Q: The target is an ester cyclase from Chloroflexota, possibly one domain of it, with this sequence: MDATGSIAELLDRLNQAWNSHDLAQVLPFYADDYEGTDVGVAAPLKGRAALASMLAGYWQAFPDLAFAELERIVEGNRVAIVWVAHGTHRGPIMNIPPSGRKLEVTGVSILLIEDGLVRRGRYIWDVAGVLRKIGLLPDLA

The starting binder is a nanobody: DVQLQASGGGSVQAGGSLRLSCVASQNISSMDFVGWYRQVPGSQRERVALIVEDKPFYAGSVEGRFTISRDNAKNSIYLQMNNLKPEDSAVYYCRAYKRRDYWGQGTQVTVSS

A model of the two together, with the target as the first chain:
Amino acid sequence: MDATGSIAELLDRLNQAWNSHDLAQVLPFYADDYEGTDVGVAAPLKGRAALASMLAGYWQAFPDLAFAELERIVEGNRVAIVWVAHGTHRGPIMNIPPSGRKLEVTGVSILLIEDGLVRRGRYIWDVAGVLRKIGLLPDLA
Amino acid sequence: DVQLQASGGGSVQAGGSLRLSCVASQNISSMDFVGWYRQVPGSQRERVALIVEDKPFYAGSVEGRFTISRDNAKNSIYLQMNNLKPEDSAVYYCRAYKRRDYWGQGTQVTVSS
């Protein structure tokens, strides 16, 4: 199997893993020296344990969280994935207690793939949109 | 290859405790993650507890009642199960991961009312 088909297959399996809500399915896709950022987390994520904590936190907040890919761009070993996520706010998120509201949020994952693993990731998503949906910000005019 | 051997299961009354052990044939300190899963007949295996870089993660249904630990010197993974409930009855499997999965053979836990 060549590297080009390997990246496309890897991205498809990664999306399924994110939607499984099983840390053990997700973590094998990430390098042991992974470093990343997520706009909903104050500090950079260093290592698989930090990534696991982020995922566990989002799954606790949204037990039905599901991602759907809208678009992907692959240039060499760099990847951008535009996605939409759906979930129901059942647990705390960013120190905000659960609202019970259904959310839809769009985001982008920017990934660096090395040796068949995600070594770096940047996760950028519509924090303001989430805050509006749960009633902490006013709707846009 | 790593071989995992689970033990410590048995029958206990609700509210009781059990301690599961899993002995690895070689060094578990090099594993990316280790953990315990359980399975009820007709259902998929579910994660009970996982250790990733020395940090434990628990399923919500067992948090506060179960404690996972690792003893690298003894190549062993443990699951201390307190305040057991009938819904905790299952076959418990230990797991270790490094580039591929290694599973123990399972140990039966039965909790009666």
């Amino acid at each position: 199997m060549d590297a080009t088909g390997s990246i496309a297959e890897l991205l498809d399996r990664l999306n399924q893993a994110w939607n499984s809500h099983d840390l053990a399915q997700v973590l094998p896709f990430y390098a042991d020296d992974y470093e990343g950022t997520d706009v909903g987390v104050a500090a950079p994520l260093k290592g698989r344990a930090a990534l696991a904590s982020m995922l566990a936190g989002y799954w606790q907040a949204f037990p039905d969280l599901a991602f759907a890919e809208l678009e992907r761009i692959v240039e060499g070993n760099r990847v951008a994935i535009v996605w939409v996520a759906h979930g129901t706010h059942r647990g705390p998120i960013m120190n905000i207690p659960p609202s019970g509201r259904k959310l839809e949020v769009t985001g982008v994952s920017i990934l660096l793939i090395e040796d068949g693993l995600v070594r770096r990731g940047r996760y950028i998503w519509d924090v303001a949109g989430v805050l509006r949906k749960i009633g902490l910000l006013p709707d846009l005019a | 290859d790593v071989q995992l051997q689970a033990s410590g299961g048995g029958s206990v009354q609700a509210g009781g405790s059990l301690r599961l052990s899993c002995v690895a044939s070689q060094n578990i300190s090099s594993m990316d993650f280790v953990g315990w899963y359980r399975q009820v007949p007709g259902s998929q295996r579910e994660r009970v507890a996982l250790i990733v870089e020395d940090k434990p993660f628990y399923a919500g249904s067992v948090e506060g009642r179960f404690t996972i630990s690792r003893d690298n010197a003894k190549n062993s993974i443990y699951l201390q199960m307190n305040n057991l409930k009938p819904e905790d009855s299952a076959v418990y499997y230990c797991r270790a991961y490094k580039r591929r999965d290694y599973w123990g053979q399972g140990t039966q836990v039965t909790v009666s009312s």

Where is the site?

A: Numbering each chain sequentially, it covers helical stretches of the target at L23 to P28 and R48 to Q60, plus loop residues H21, D22 and D32. Structures and binding changes alike come from a model's prediction of each variant's interface, not from measurement.

Q: The starting design is our baseline until something beats it. What does P56T in its CDR2 do?

A: The model cannot place the starting binder reliably, so P56 has no known partners. The edit ranks worse. The variant's placement is also uncertain, leaving no contacts to explain why.

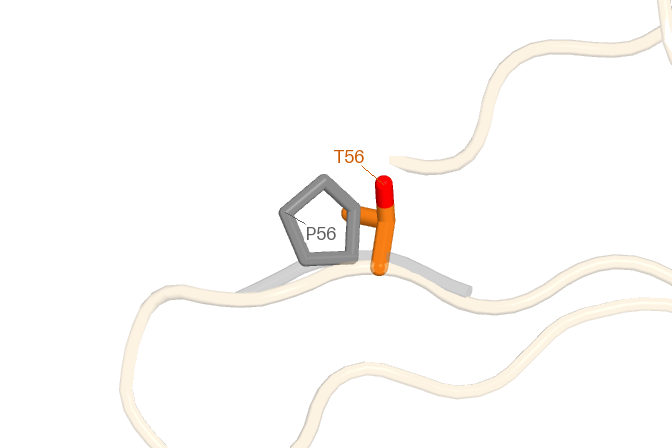
Binder edit P56T, with no target residue near enough to draw; close-ups show old side chains in gray, new ones in orange and target residues in blue. Each close-up shows one of several predicted models, with close polar atoms joined by dashes; the text goes by what most predictions agree on, which may be fewer bonds.

Q: And V34M in CDR1?

A: The partners of V34 are likewise unknown. Predicted binding is greatly improved, and this becomes the baseline. The binder now has a defined pose, yet M34 makes no consistent target contact. This position usually points into the nanobody core, so the longer methionine may help position CDR1 from beneath.

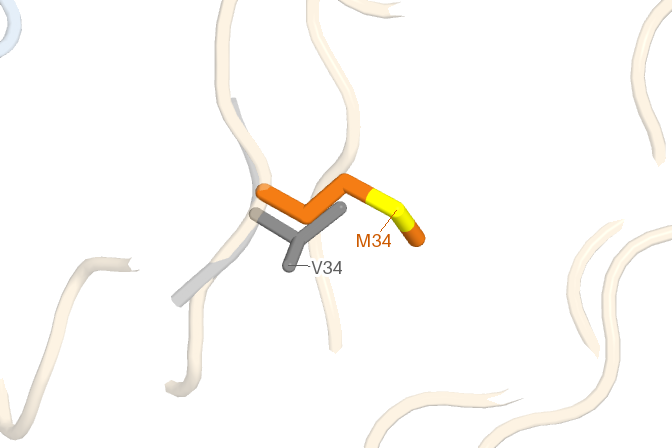
Binder edit V34M, with no target residue in range.

Q: What about M31F in CDR1 with K98L in CDR3?

A: M31 has no regular partner on the target, and K98 only grazes target D32. The pair ranks lower. Neither new residue keeps a target contact. Losing a positive charge near an aspartate may matter, but this trial cannot separate the edits.

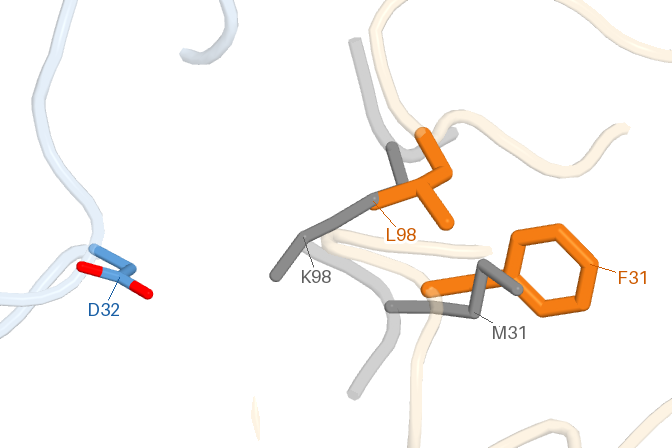
Binder edits M31F and K98L, with target D32.

Q: How do F33I in CDR1 and E53V in CDR2 fare together?

A: F33 lies against target A24, L27 and P28, and E53 against target A49. The variant comes out far behind in the prediction, with no dependable pose. Isoleucine may cover that nonpolar patch less well than a ring does, though either edit could be responsible.

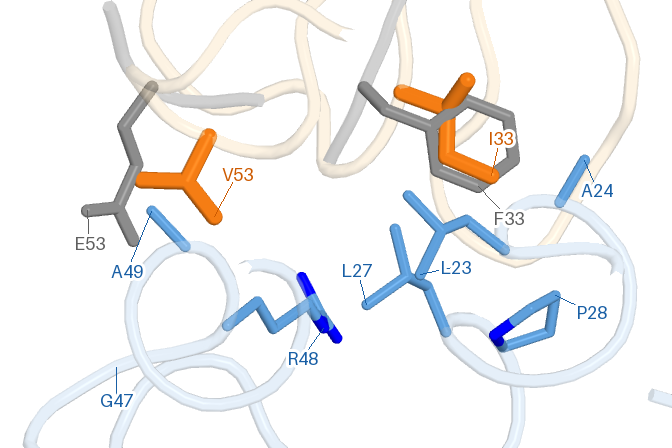
Binder edits F33I and E53V, with target residues including A24, L27, P28 and A49.

Q: What does I28V in CDR1 do?

A: I28 has no lasting contact with the target. Predicted binding is essentially unchanged, and the baseline keeps isoleucine. Valine finds no partner either, so one methyl group here seems to matter little.

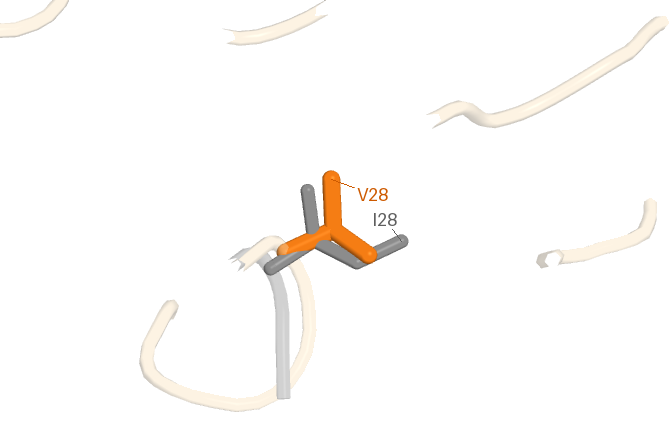
Binder edit I28V, with no target residue nearby.

Q: And K98L alone?

A: K98 just brushes target D32. The modelled interaction gets much weaker. Leucine loses that touch, but so slight a contact hardly explains the drop; lysine may contribute through its charge or the shape of CDR3. The loss was smaller with M31F present, hinting that M31F partly compensates.

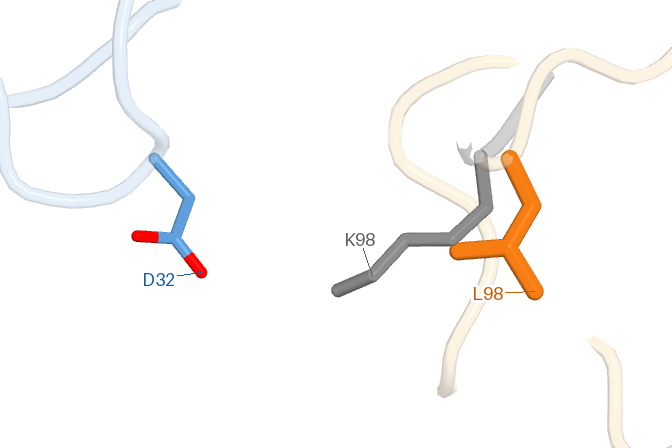
Binder edit K98L, with target D32.

Q: What happens with F57L in CDR2?

A: F57 rests on target L23, A52, S53 and A56. The edit ranks worse. Leucine retains only A56, and the binder shifts. Binder D32 trades packing on target R48 for L27, binder F33 trades target P28 for L23, and binder R95 replaces binder R47 in a salt bridge to target D22. The smaller side chain probably spans less of the helix surface.

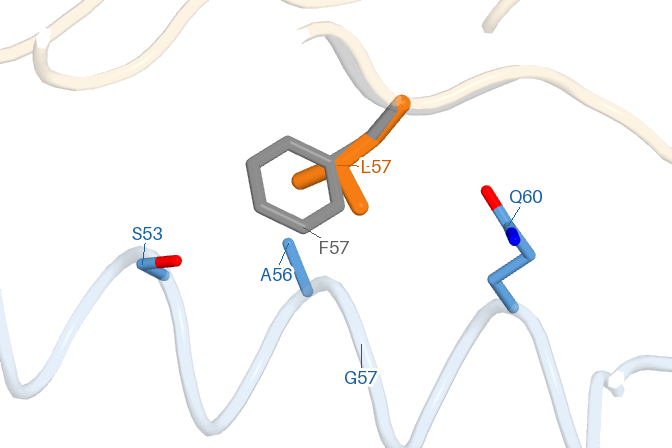
Binder edit F57L, with target S53, A56, G57 and Q60.

Q: And V52F, in the same loop?

A: Binder V52 sits against target L27, R48 and A49. Predicted binding is sharply reduced, and the model no longer settles on a pose. A phenyl ring is probably too bulky where valine already fits close to the helices.

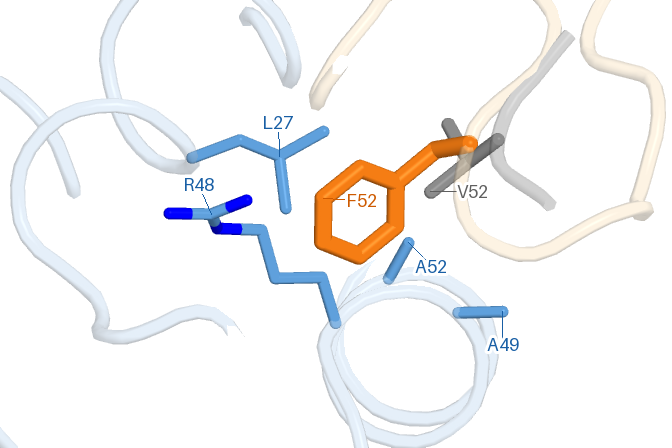
Binder edit V52F, with target L27, R48, A49 and A52.

Q: What about Y97K with R99Y in CDR3?

A: Y97 hydrogen-bonds to the backbone of target M1 and leans on target P28, while R99 lightly touches M1. This variant ranks far lower and cannot be placed with confidence. Losing the tyrosine's packing or the arginine's charge could each contribute.

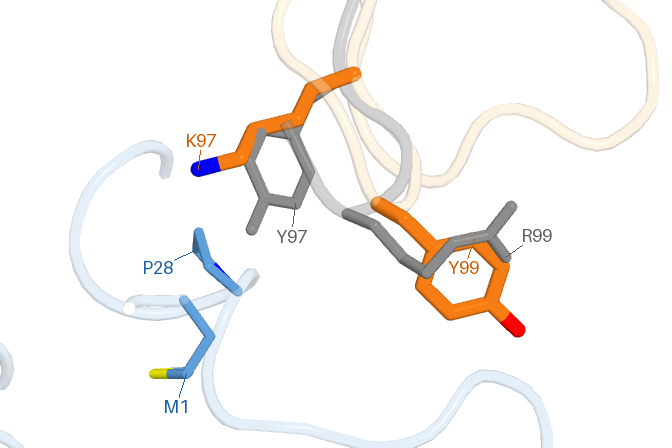
Binder edits Y97K and R99Y, with target M1 and P28.

Q: How does F33L with F57L do?

A: F33 covers target A24, L27 and P28, and F57 covers target L23, A52, S53 and A56. The pair comes out behind in the prediction. Binder L33 reaches only L23 and A24, and binder L57 lets go of L23.

Binder E53 gains packing and a salt bridge with target R48, but nears the like charge of target D32. Meanwhile, binder D32 stops packing against target R48, binder L50 leaves target L23, and binder R47 loses its salt bridge to target D22. The new pairing apparently cannot offset these losses.

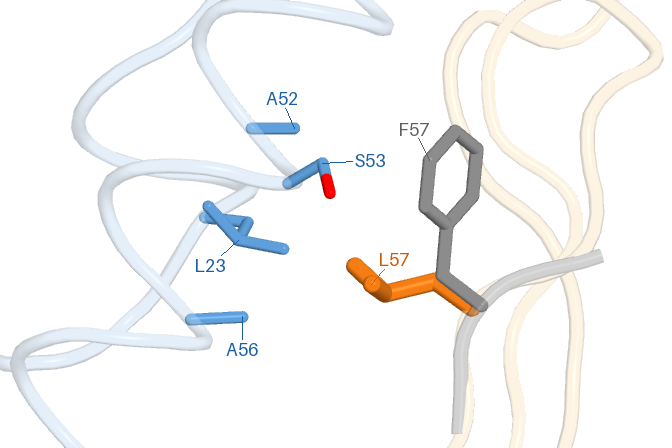
Binder edit F57L from this pair, with target L23, A52, S53 and A56.

Q: And F57L with Y97V?

A: F57 meets target L23, A52, S53 and A56, and Y97 meets target M1 and P28. The modelled interaction becomes far weaker, with no reliable pose. The drop exceeds that of F57L alone, suggesting an added cost from valine, which lacks tyrosine's reach and hydroxyl.

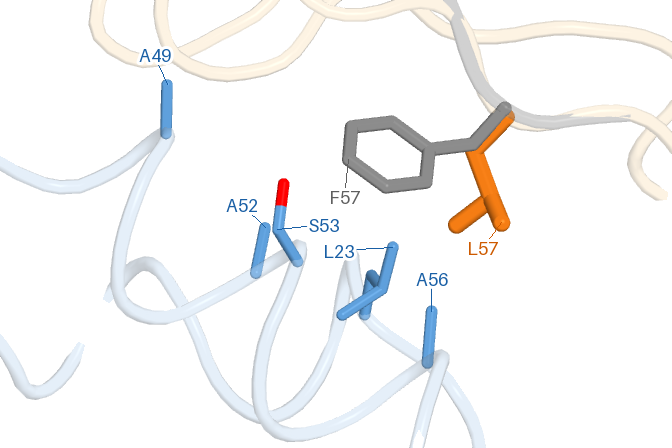
Binder edit F57L from this pair, with target L23, A49, A52, S53 and A56.

Q: What does F33L do by itself?

A: It replaces the ring lying on target A24, L27 and P28. The variant ranks far worse, and its placement becomes uncertain. Leucine is hydrophobic too, so the ring's size and flat shape probably matter. The contacts do not explain why adding F57L made the loss milder.

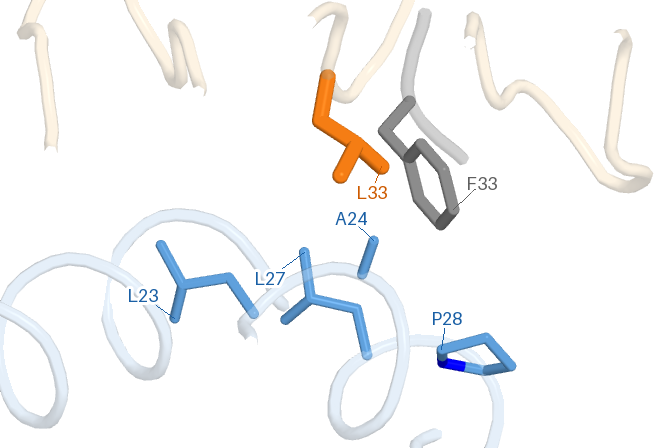
Binder edit F33L, with target L23, A24, L27 and P28.

Q: What about F33A with K55P in CDR2?

A: F33 has those same partners, while K55 touches target A49 and hydrogen-bonds to target S53. Predicted binding is heavily reduced, and no trustworthy pose emerges. Alanine removes the ring, and proline cannot donate that hydrogen bond and may bend the loop. Their shares of the loss are unknown.

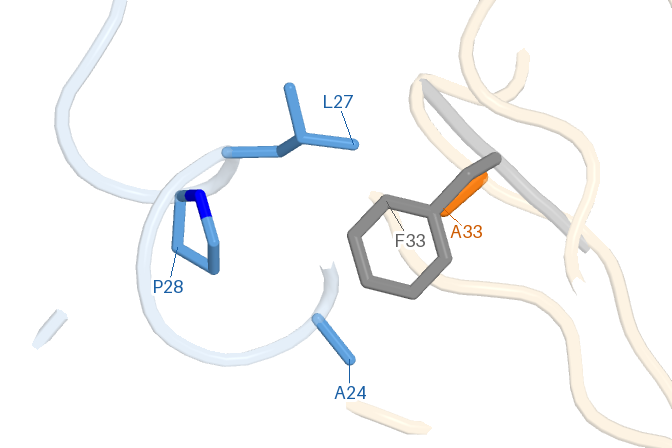
Binder edit F33A from this pair, with target A24, L27 and P28.

Q: And I28V together with M31F?

A: Neither I28 nor M31 consistently touches the target. The pair comes out far ahead in the prediction and joins V34M in the baseline. The new residues also lack steady target contacts, but the binder shifts. Its D32 packs against target L27 instead of R48, and its F33 against target L23 instead of P28. Its R47 exchanges the salt bridge with target D22 for a hydrogen bond to the backbone of target H21.

Repacking within CDR1 is a plausible cause. I28V alone was neutral, but M31F has no trial of its own, so the gain may need both.

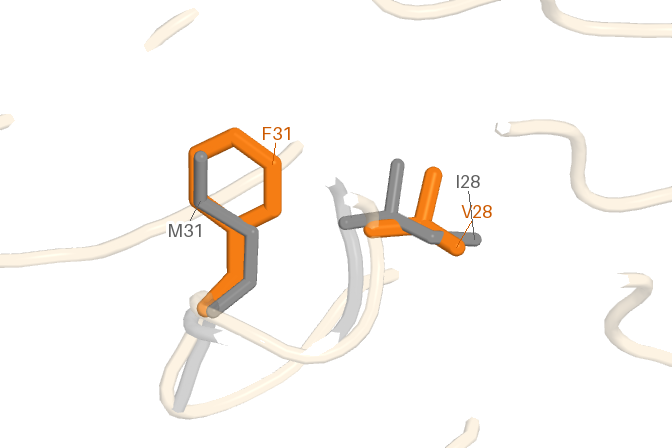
Binder edits I28V and M31F, with no target residue close enough to show.

Q: On that baseline, what do binder edits D32F and F57S do?

A: Binder D32 touches target L27 and forms a salt bridge with target R48, while F57 now lies along target S53, A56, G57 and Q60. The variant ranks much lower, without a credible pose. It removes both a complementary charge and a broad packing surface, and either could account for that.

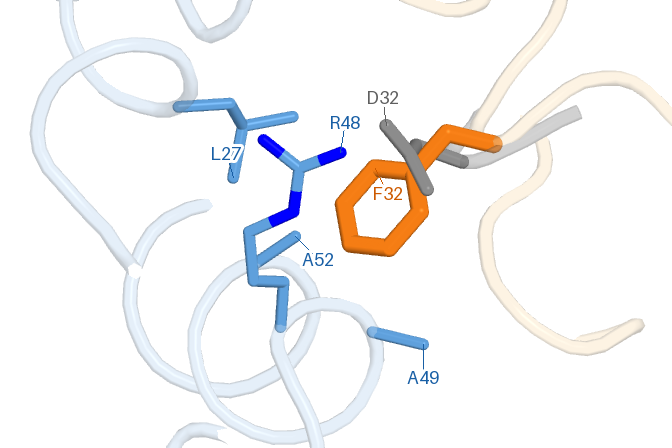
Binder edit D32F from this pair, with target L27, R48, A49 and A52.

Q: How about F33K?

A: F33 now sits on target L23, A24 and L27. The modelled interaction weakens greatly, and the pose is left unresolved. A flexible, charged side chain probably suits this nonpolar patch poorly, consistent with a preference for the ring.

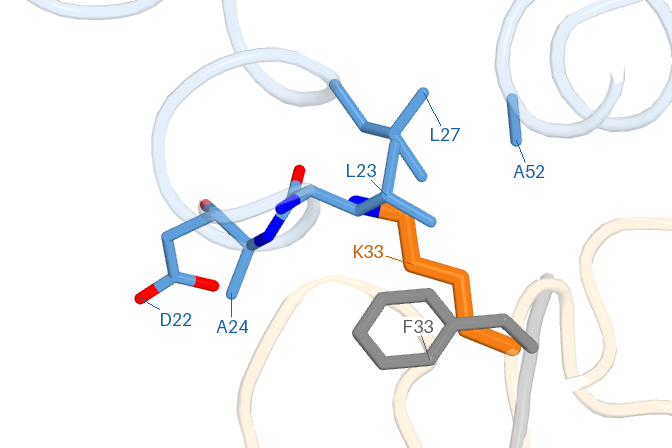
Binder edit F33K, with target D22, L23, A24, L27 and A52.

Q: And M34V, which restores the starting residue?

A: M34 still has no regular target contact. The reversal ranks far worse. Valine has no partner either, but binder R99 loses its salt bridge to target D32, along with its proximity to the like-charged target R48. This supports an indirect role for methionine in positioning the loops.

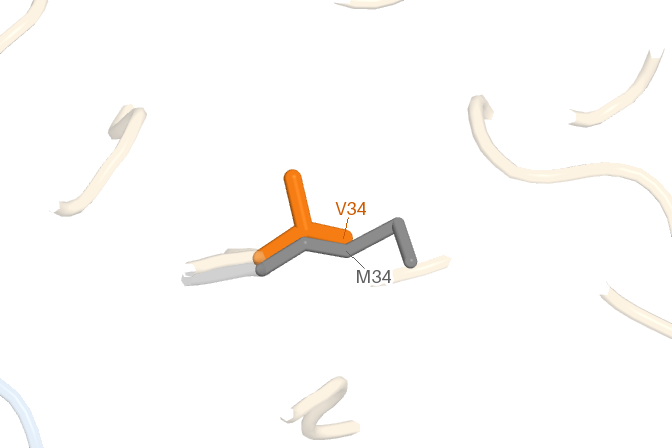
Binder edit M34V, with no target residue within drawing range.

Q: Which design is best overall?

A: The one carrying I28V, M31F and V34M, which ranks far better than the start and has a confidently predicted interface: DVQLQASGGGSVQAGGSLRLSCVASQNVSSFDFMGWYRQVPGSQRERVALIVEDKPFYAGSVEGRFTISRDNAKNSIYLQMNNLKPEDSAVYYCRAYKRRDYWGQGTQVTVSS

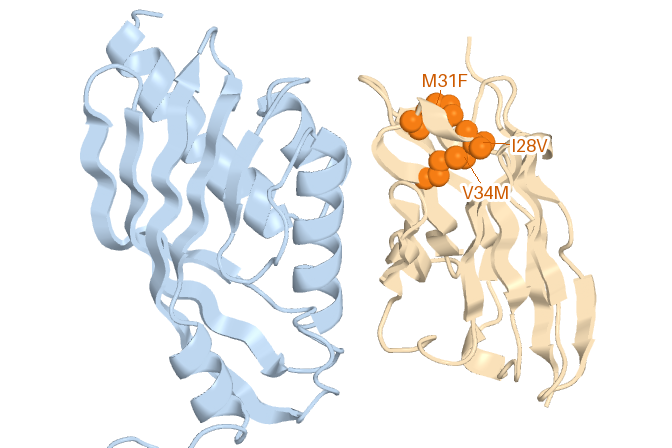
The whole final complex, with the target pale blue, the binder pale orange and the side chains from I28V, M31F and V34M as orange spheres.

Q: What does this target want from a binder?

A: The predictions favor aromatic rings against its helices: binder F33 on target L23, A24 and L27, binder F57 on target S53, A56, G57 and Q60, and probably binder Y97 on target A24 and L27. They favor compact valine at binder position 52, against target A49, A52 and S53, with binder E53 also touching A49.

Polar contacts surround this packing, though no trial isolates them. Binder D32, R95 and R99 form salt bridges with target R48, D22 and D32, respectively, and binder R47 and Y58 hydrogen-bond to target H21 and Q60.

Behind the interface, the predictions favor binder M34, V28 together with F31, and keeping K98. They disfavor smaller or charged replacements for the contacting rings, a bulky ring at binder position 52, and valine at binder position 34.